Mutations in a minibinder against a dissimilatory sulphite reductase D domain

The target was a dissimilatory sulphite reductase D domain-containing protein from Desulfobacterales, and the binder was a helical miniprotein of 82 residues.

Target sequence: MNEIQNKILSVMNDSSLKGKKRLSPIDLGKKLDLAQRELRYEVKSLINQQKLAYWHSGSGTYLMLIKDYNSLNKIEESNG

Starting binder sequence: NKLLRRLRRIIKKEVQREAGPKLSNLQKNTLIPYAVIVAEDPEEEDFFTEKDFENNFGPQIRAALRIYRRILRIIRRVKRQQ

Predicted structure:
Amino acid sequence: MNEIQNKILSVMNDSSLKGKKRLSPIDLGKKLDLAQRELRYEVKSLINQQKLAYWHSGSGTYLMLIKDYNSLNKIEESNG
Amino acid sequence: NKLLRRLRRIIKKEVQREAGPKLSNLQKNTLIPYAVIVAEDPEEEDFFTEKDFENNFGPQIRAALRIYRRILRIIRRVKRQQ
């Protein structure tokens, strides 16, 4: 896992600890000063490694730590 | 961009309709952005490789690829009609 991927996970983890578990790729790219194409390559790798997941809503696509995604789906499946 | 919003809605609906019980929620949430990225930038059509599909869809790879390729055809058709 390279330096950029470590930074992505660090930002996602810090955000998650503050209660913001979903970040848009645009916001993440701004925080890391990365072009969206560069970010997309690293995000694809992290999803392949099962460290991130996409979250899709009506307003767009977001990224989550896989652990946060699993917790959210477990709650929704229990209620549904 | 009205076209892109329409395409995102079509992609989401197509994945939900075609993938129903075949794909998990995580797999559906992976497949939708795969197609949306190509809708936003056609030069990214080859961005997601067969290895990426193997890693993310496992035994469901054939269903995922079939749905993905169908969606790419829909995207191209909708764009030609603009």

The site on the target ran from a helix bearing R37, R40, Y41, K44, I47 and N48, across a strand hairpin spanning A53 to T61, to a helical stretch bearing I66, Y69 and N73. All structures and outcomes here were computational predictions, with no experimental measurement behind them. Each trial mutated the best binder so far, called the template, and was compared with it.

Trial 1. Mutating F to P at position 48 lowered computed binding. In the template, this loop phenylalanine lay against target K44, and the variant could not be placed with confidence. Proline offers less surface to a lysine's hydrocarbon stem and restricts the backbone, either of which may have mattered.

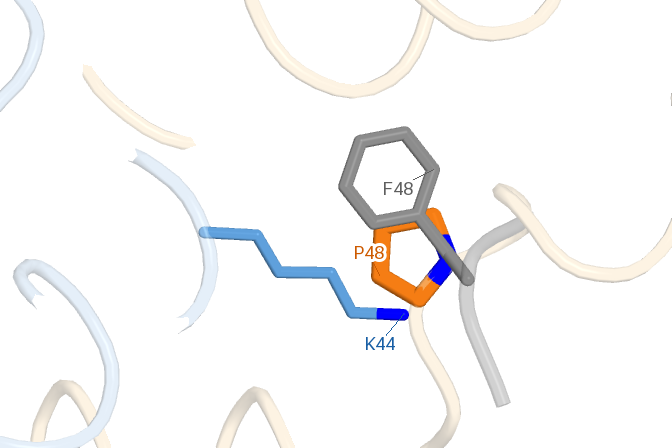
F to P at position 48 near target K44, with the old side chain in gray, the new one in orange and target residues in blue. In every panel, a dashed line is a polar contact in that particular model; the text follows the consensus of the predictions, so the two can differ.

Trial 2. With D to L at position 52, computed binding went down sharply. The aspartate, in helix 3, had rested on target K44, formed a salt bridge with it and hydrogen-bonded to target N48. Leucine can make neither polar interaction, a likely reason that no reliable pose emerged.

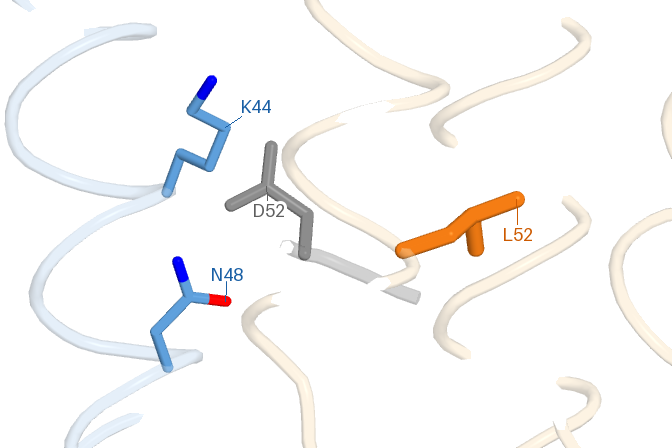
D to L at position 52, overlaid on the template's pose, with target K44 and N48.

Trial 3. Combining F to W at position 47, D to Y at position 52 and N to S at position 56 sent computed binding down. Binder F47, in the loop, had nestled against target R40, Y41 and K44, while binder D52 and N56 both hydrogen-bonded to target N48. The new pose was uncertain, and the three effects could not be separated.

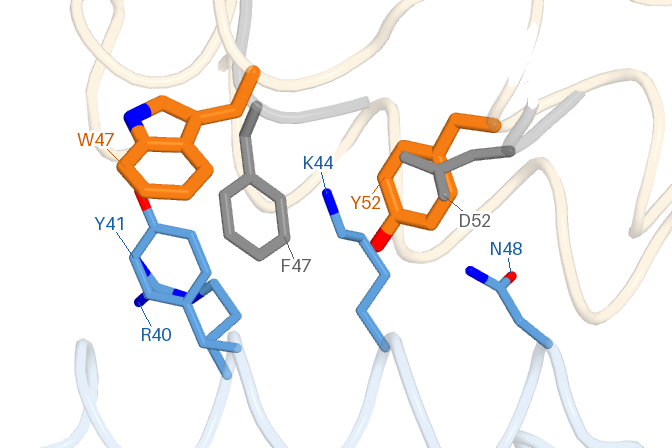
F to W at position 47 and D to Y at position 52, overlaid on the template's pose, with target R40, Y41, K44 and N48.

Trial 4. The mutations N to G at position 25, L to K at position 26 and F to H at position 48 caused a large fall in computed binding. In helix 2, binder N25 and L26 had made backbone hydrogen bonds to target Y69, and L26 also lay against target I66 and Y69. A charge on that hydrophobic patch may have been costly, but the variant had no dependable pose to examine.

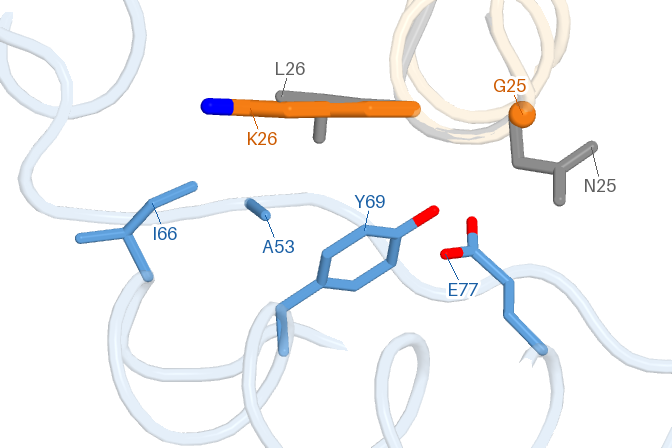
L to K at position 26 and N to G at position 25, overlaid on the template's pose, with target A53, I66, Y69 and E77.

Trial 5. Computed binding went down with Y to M at position 34, F to S at position 48 and N to R at position 55. Binder Y34 and N55 had only grazed target N48, so losing the ring beside target K44 was a plausible cause, as in trial 1. The variant's placement remained unresolved.

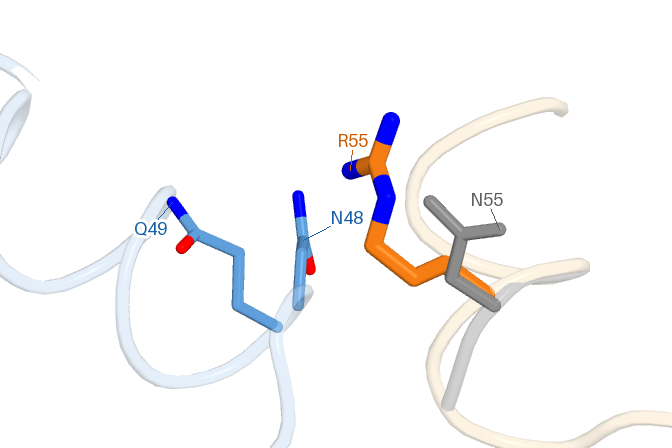
N to R at position 55, overlaid on the template's pose, with target N48 and Q49.

Trial 6. Together, L to M at position 26, Y to N at position 34 and D to L at position 52 lowered computed binding greatly. No trustworthy pose was found. Removing the aspartate that paired with target K44 had already caused a large drop on its own, so little could be learned about the other mutations.

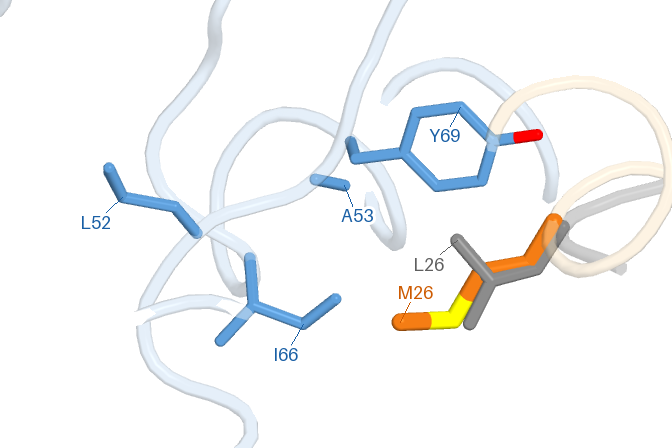
L to M at position 26, overlaid on the template's pose, with target L52, A53, I66 and Y69.

Trial 7. After F to S at position 47, computed binding went down. The phenylalanine had covered target R40, Y41 and K44, with a backbone hydrogen bond to K44. Serine is probably too small and polar to fill that space, and the binder no longer settled into a clear position.

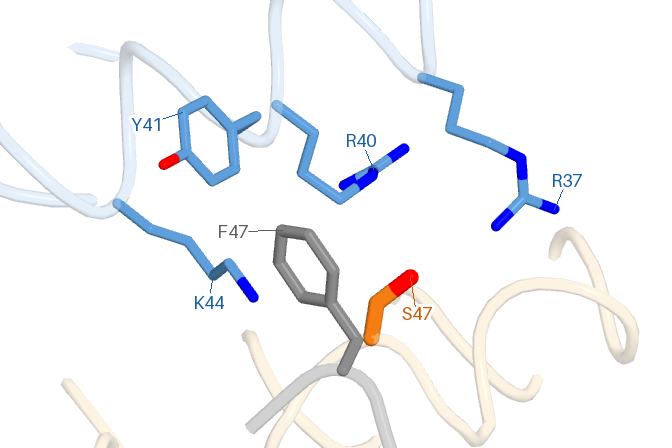
F to S at position 47, with target R37, R40, Y41 and K44.

Trial 8. A variant with L to Y at position 26, N to T at position 29 and D to M at position 52 showed lower computed binding. It replaced the leucine on target I66, an asparagine hydrogen-bonded to target Y69, and the salt-bridge partner of target K44. With the pose in doubt, no single loss could be held responsible.

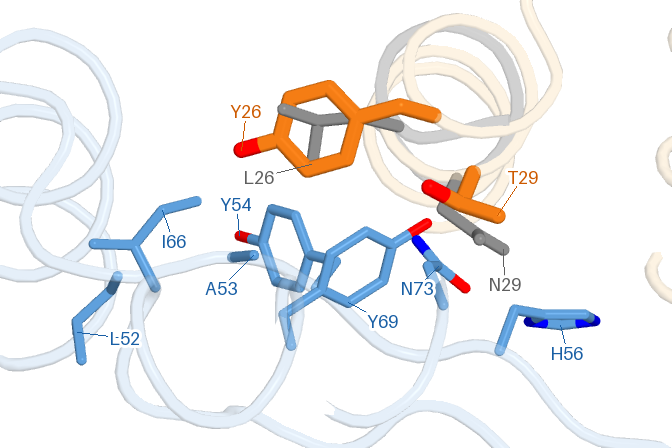
L to Y at position 26 and N to T at position 29, overlaid on the template's pose, with target residues including Y54, H56, I66 and Y69.

Trial 9. Mutating N to H at position 29 raised computed binding, and the variant became the template. The helix 2 asparagine had hydrogen-bonded to target Y69. Histidine instead lay against target W55, H56 and Y69 and hydrogen-bonded to the backbone of H56. A flat ring with polar nitrogens seemed to suit this spot, where aromatic side chains adjoined an accessible strand backbone.

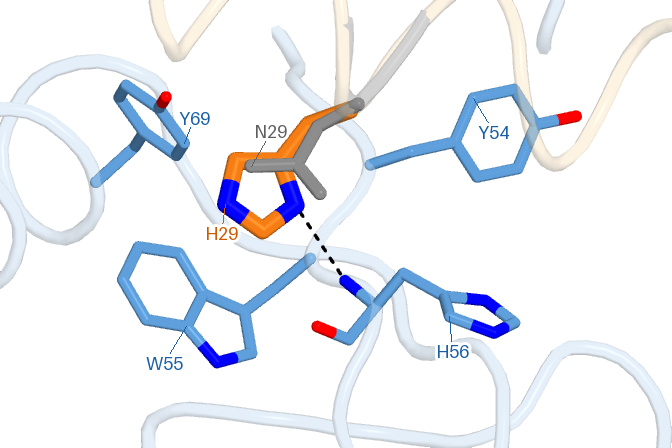
N to H at position 29, with target Y54, W55, H56 and Y69.

Trial 10. With I to G at position 32, P to G at position 33 and D to Y at position 41, computed binding went up greatly, and all three were carried forward. In helix 2, I32 had rested on target H56 and P33 on target Y54 and T61, which the glycines merely brushed. The new loop tyrosine lay against target R40, which the aspartate had hardly reached. Binder R8, I11 and Y34 gained contact with target G60, H56 and Y54, respectively, while binder N25 lost its bond to target Y69 and binder I37 left target R40. Removing bulk may have let the binder reseat on the hairpin, although no mutation was isolated.

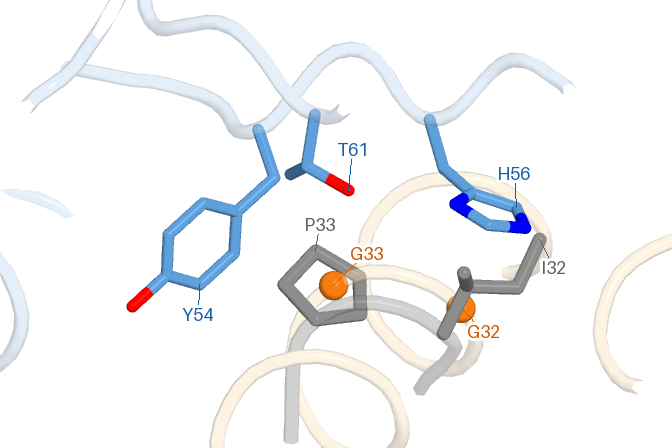
P to G at position 33 and I to G at position 32, with target Y54, H56 and T61.

Trial 11. Computed binding fell with L to I at position 26. Isoleucine kept the leucine's contacts with target I66 and Y69 and added target A53, and binder N25 regained its backbone bond to Y69. The contacts did not explain the decline. Isoleucine's branching close to the backbone may have fitted less comfortably in the helix.

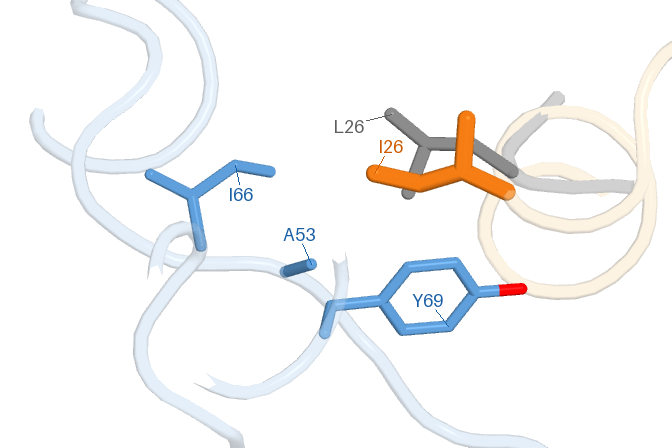
L to I at position 26, with target A53, I66 and Y69.

Trial 12. The combination of Y to R at position 41, D to E at position 52 and N to H at position 56 drove computed binding far down. The arginine put a positive charge near target R40, and glutamate preserved the aspartate's interactions with target K44 and N48. Histidine gave up the hydrogen bond to target N48 and leaned on target I47. Binder E44 also lost packing against target R40, and new contacts from binder R8 to target H56 evidently did not compensate.

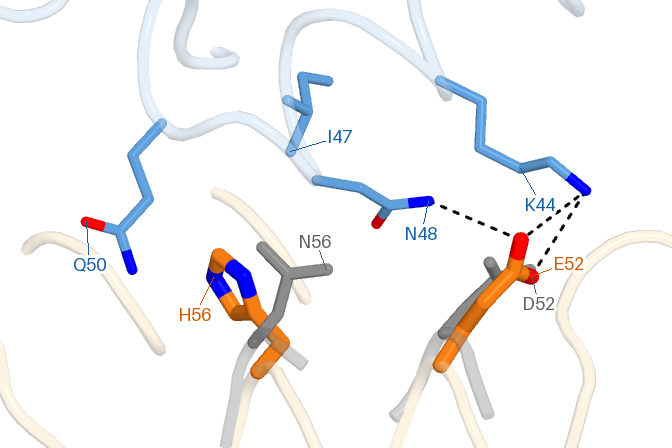
D to E at position 52 and N to H at position 56, with target K44, I47, N48 and Q50.

Trial 13. On its own, N to L at position 56 brought computed binding down steeply. This helix 3 residue traded its hydrogen bond to target N48 for hydrophobic contact with target I47, while binder R8 and R9 gained contacts on the hairpin. The asparagine's bond therefore appeared more valuable than the packing, consistent with trial 12.

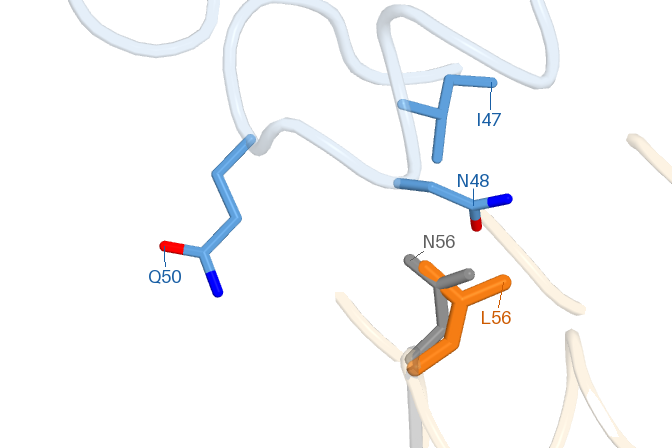
N to L at position 56, with target I47, N48 and Q50.

Trial 14. A large drop in computed binding followed K to M at position 12, N to L at position 25 and Y to K at position 34. Binder K12, in helix 1, had lain against target H56 and binder Y34 against target Y54, whereas N25 only skimmed the target. Losing the tyrosine pairing may have contributed, but the variant could not be positioned reliably.

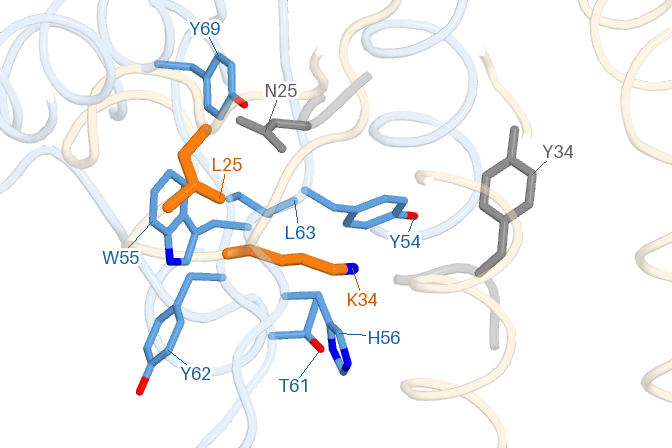
N to L at position 25 and Y to K at position 34, overlaid on the template's pose, with target residues including Y54, H56 and Y69.

Trial 15. Computed binding went up with R to N at position 8, G to A at position 33 and Y to R at position 41, giving a new template. In helix 1, the arginine had lain along target G58 and G60; asparagine kept G58 and hydrogen-bonded to target H56. Alanine, which favors helices more than glycine does, made firmer contact with target Y54. Binder R41 rested on target R40 despite their like charges, and binder E44 lost its packing there. The gain belonged to the set, so R41 may simply have been tolerated.

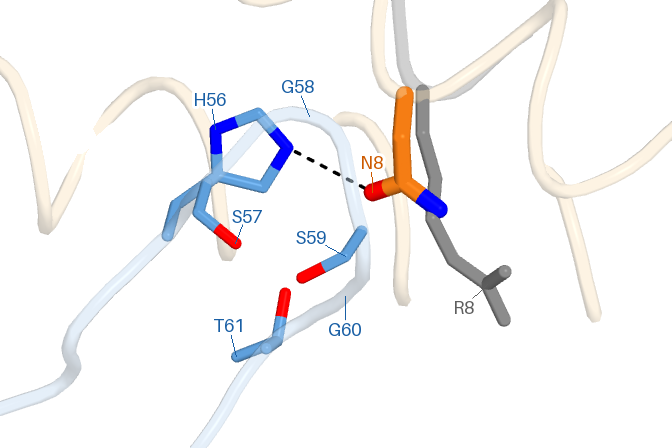
R to N at position 8, with target H56, S57, G58, S59, G60 and T61.

Trial 16. Mutating N to K at position 8 took computed binding down. Lysine lost the hydrogen bond to target H56 and only brushed the target's G58 to G60 turn. Binder I11, Y34 and R41 also lost packing, although binder H29 gained some on target H56. A short amide seemed to fit here better than a long, charged side chain.

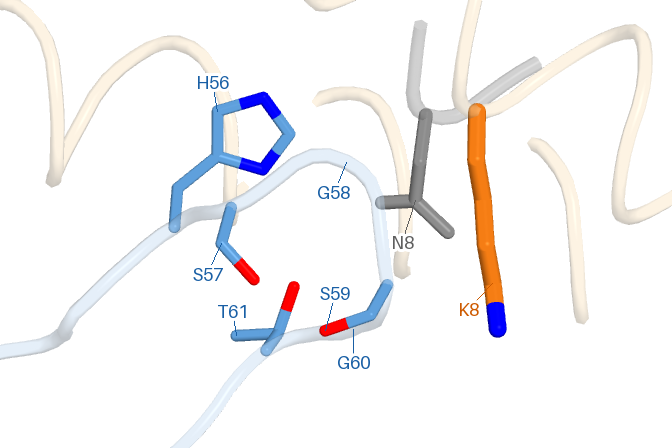
N to K at position 8, with target H56, S57, G58, S59, G60 and T61.

Trial 17. With L to V at position 26, A to V at position 33 and D to W at position 52, computed binding fell a long way. The mutations shortened the side chain on target I66 and Y69, enlarged the one on target Y54 and removed the charge facing target K44. Any of these could have contributed, and no convincing pose remained.

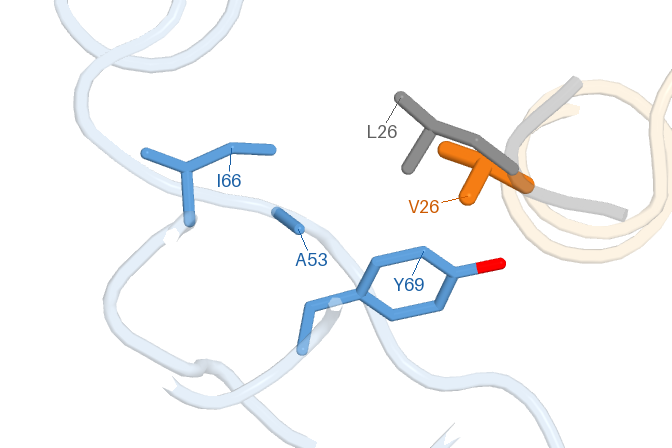
L to V at position 26, overlaid on the template's pose, with target A53, I66 and Y69.

Trial 18. The mutations A to S at position 33, R to Q at position 41 and D to E at position 52 lowered computed binding markedly. Serine still touched target Y54, glutamine replaced the charge clash at target R40 with a hydrogen bond, and glutamate kept the aspartate's interactions. Binder N25 lost a hydrogen bond to target N73, but the contacts hardly accounted for so large a fall. Glutamate had also featured in trial 12, hinting that its extra length was unfavorable.

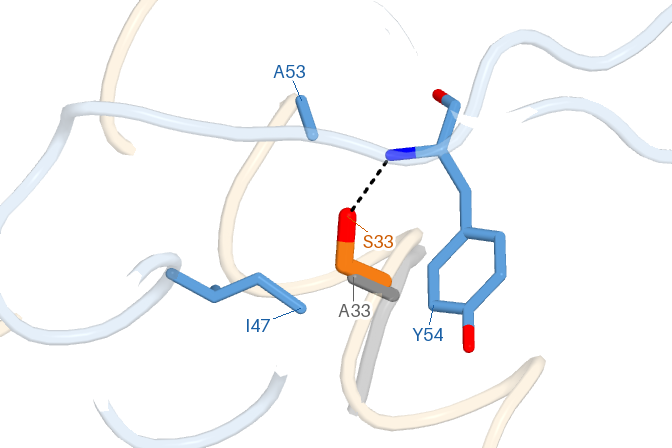
A to S at position 33, with the template overlaid on the new pose, beside target I47, A53 and Y54.

Trial 19. Computed binding went far down with I to K at position 37. Both side chains lay against target Y54 from helix 2, but in the variant binder R41 lost its packing on target R40, while binder K12 gained contact with target H56. Lysine probably suited the aromatic surface less well and added positive charge near an already basic region.

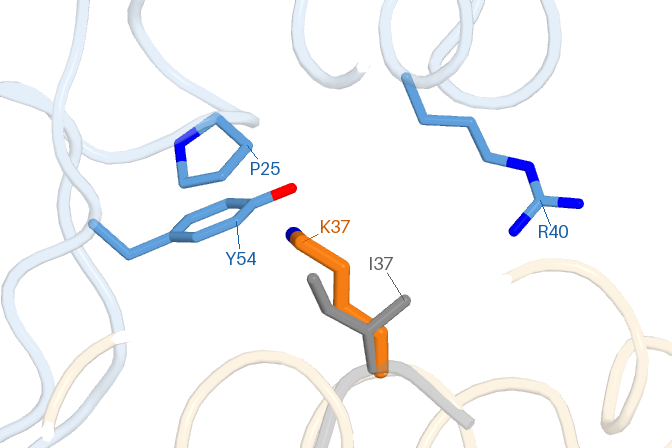
I to K at position 37, with target P25, R40 and Y54.

The best design overall came from trial 15. It differed from the start by N8, H29, G32, A33 and R41, and had a confidently predicted interface and much higher computed binding.

Final binder sequence: NKLLRRLNRIIKKEVQREAGPKLSNLQKHTLGAYAVIVAERPEEEDFFTEKDFENNFGPQIRAALRIYRRILRIIRRVKRQQ

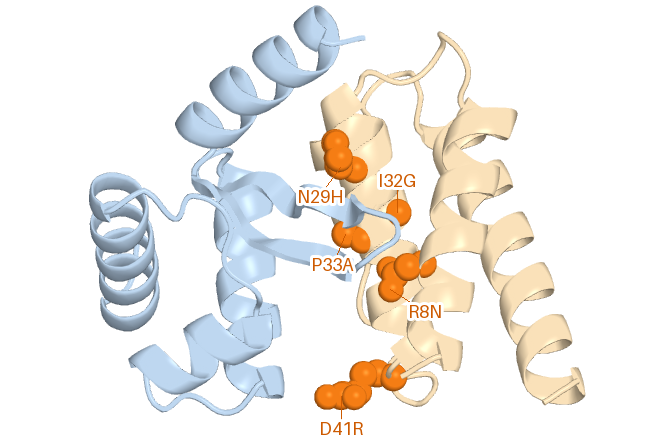
The final complex, with the target in pale blue, the binder in pale orange and side chains that differ from the start as orange spheres.

Along the target's basic helix, the predictions favored phenylalanines at binder positions 47 and 48 against target K44, a short acid at 52 bridging K44 and N48, and asparagine at 56 bonded to N48. Binder E44 supplied a further salt bridge to target R40. Over the hairpin, they favored asparagine at 8 and histidine at 29 as hydrogen-bond partners for target H56, with binder Y34 and I37 against target Y54. Small residues at 32 and 33 were also favored, though only in combination with other mutations. Leucine was preferred at 26, on target I66 and Y69.

The predictions argued against leucine in place of the polar residues at 52 or 56, proline or serine in place of the loop phenylalanines, lysine at 8 or 37, and even isoleucine at 26. Preserving or adding contacts did not by itself ensure higher computed binding.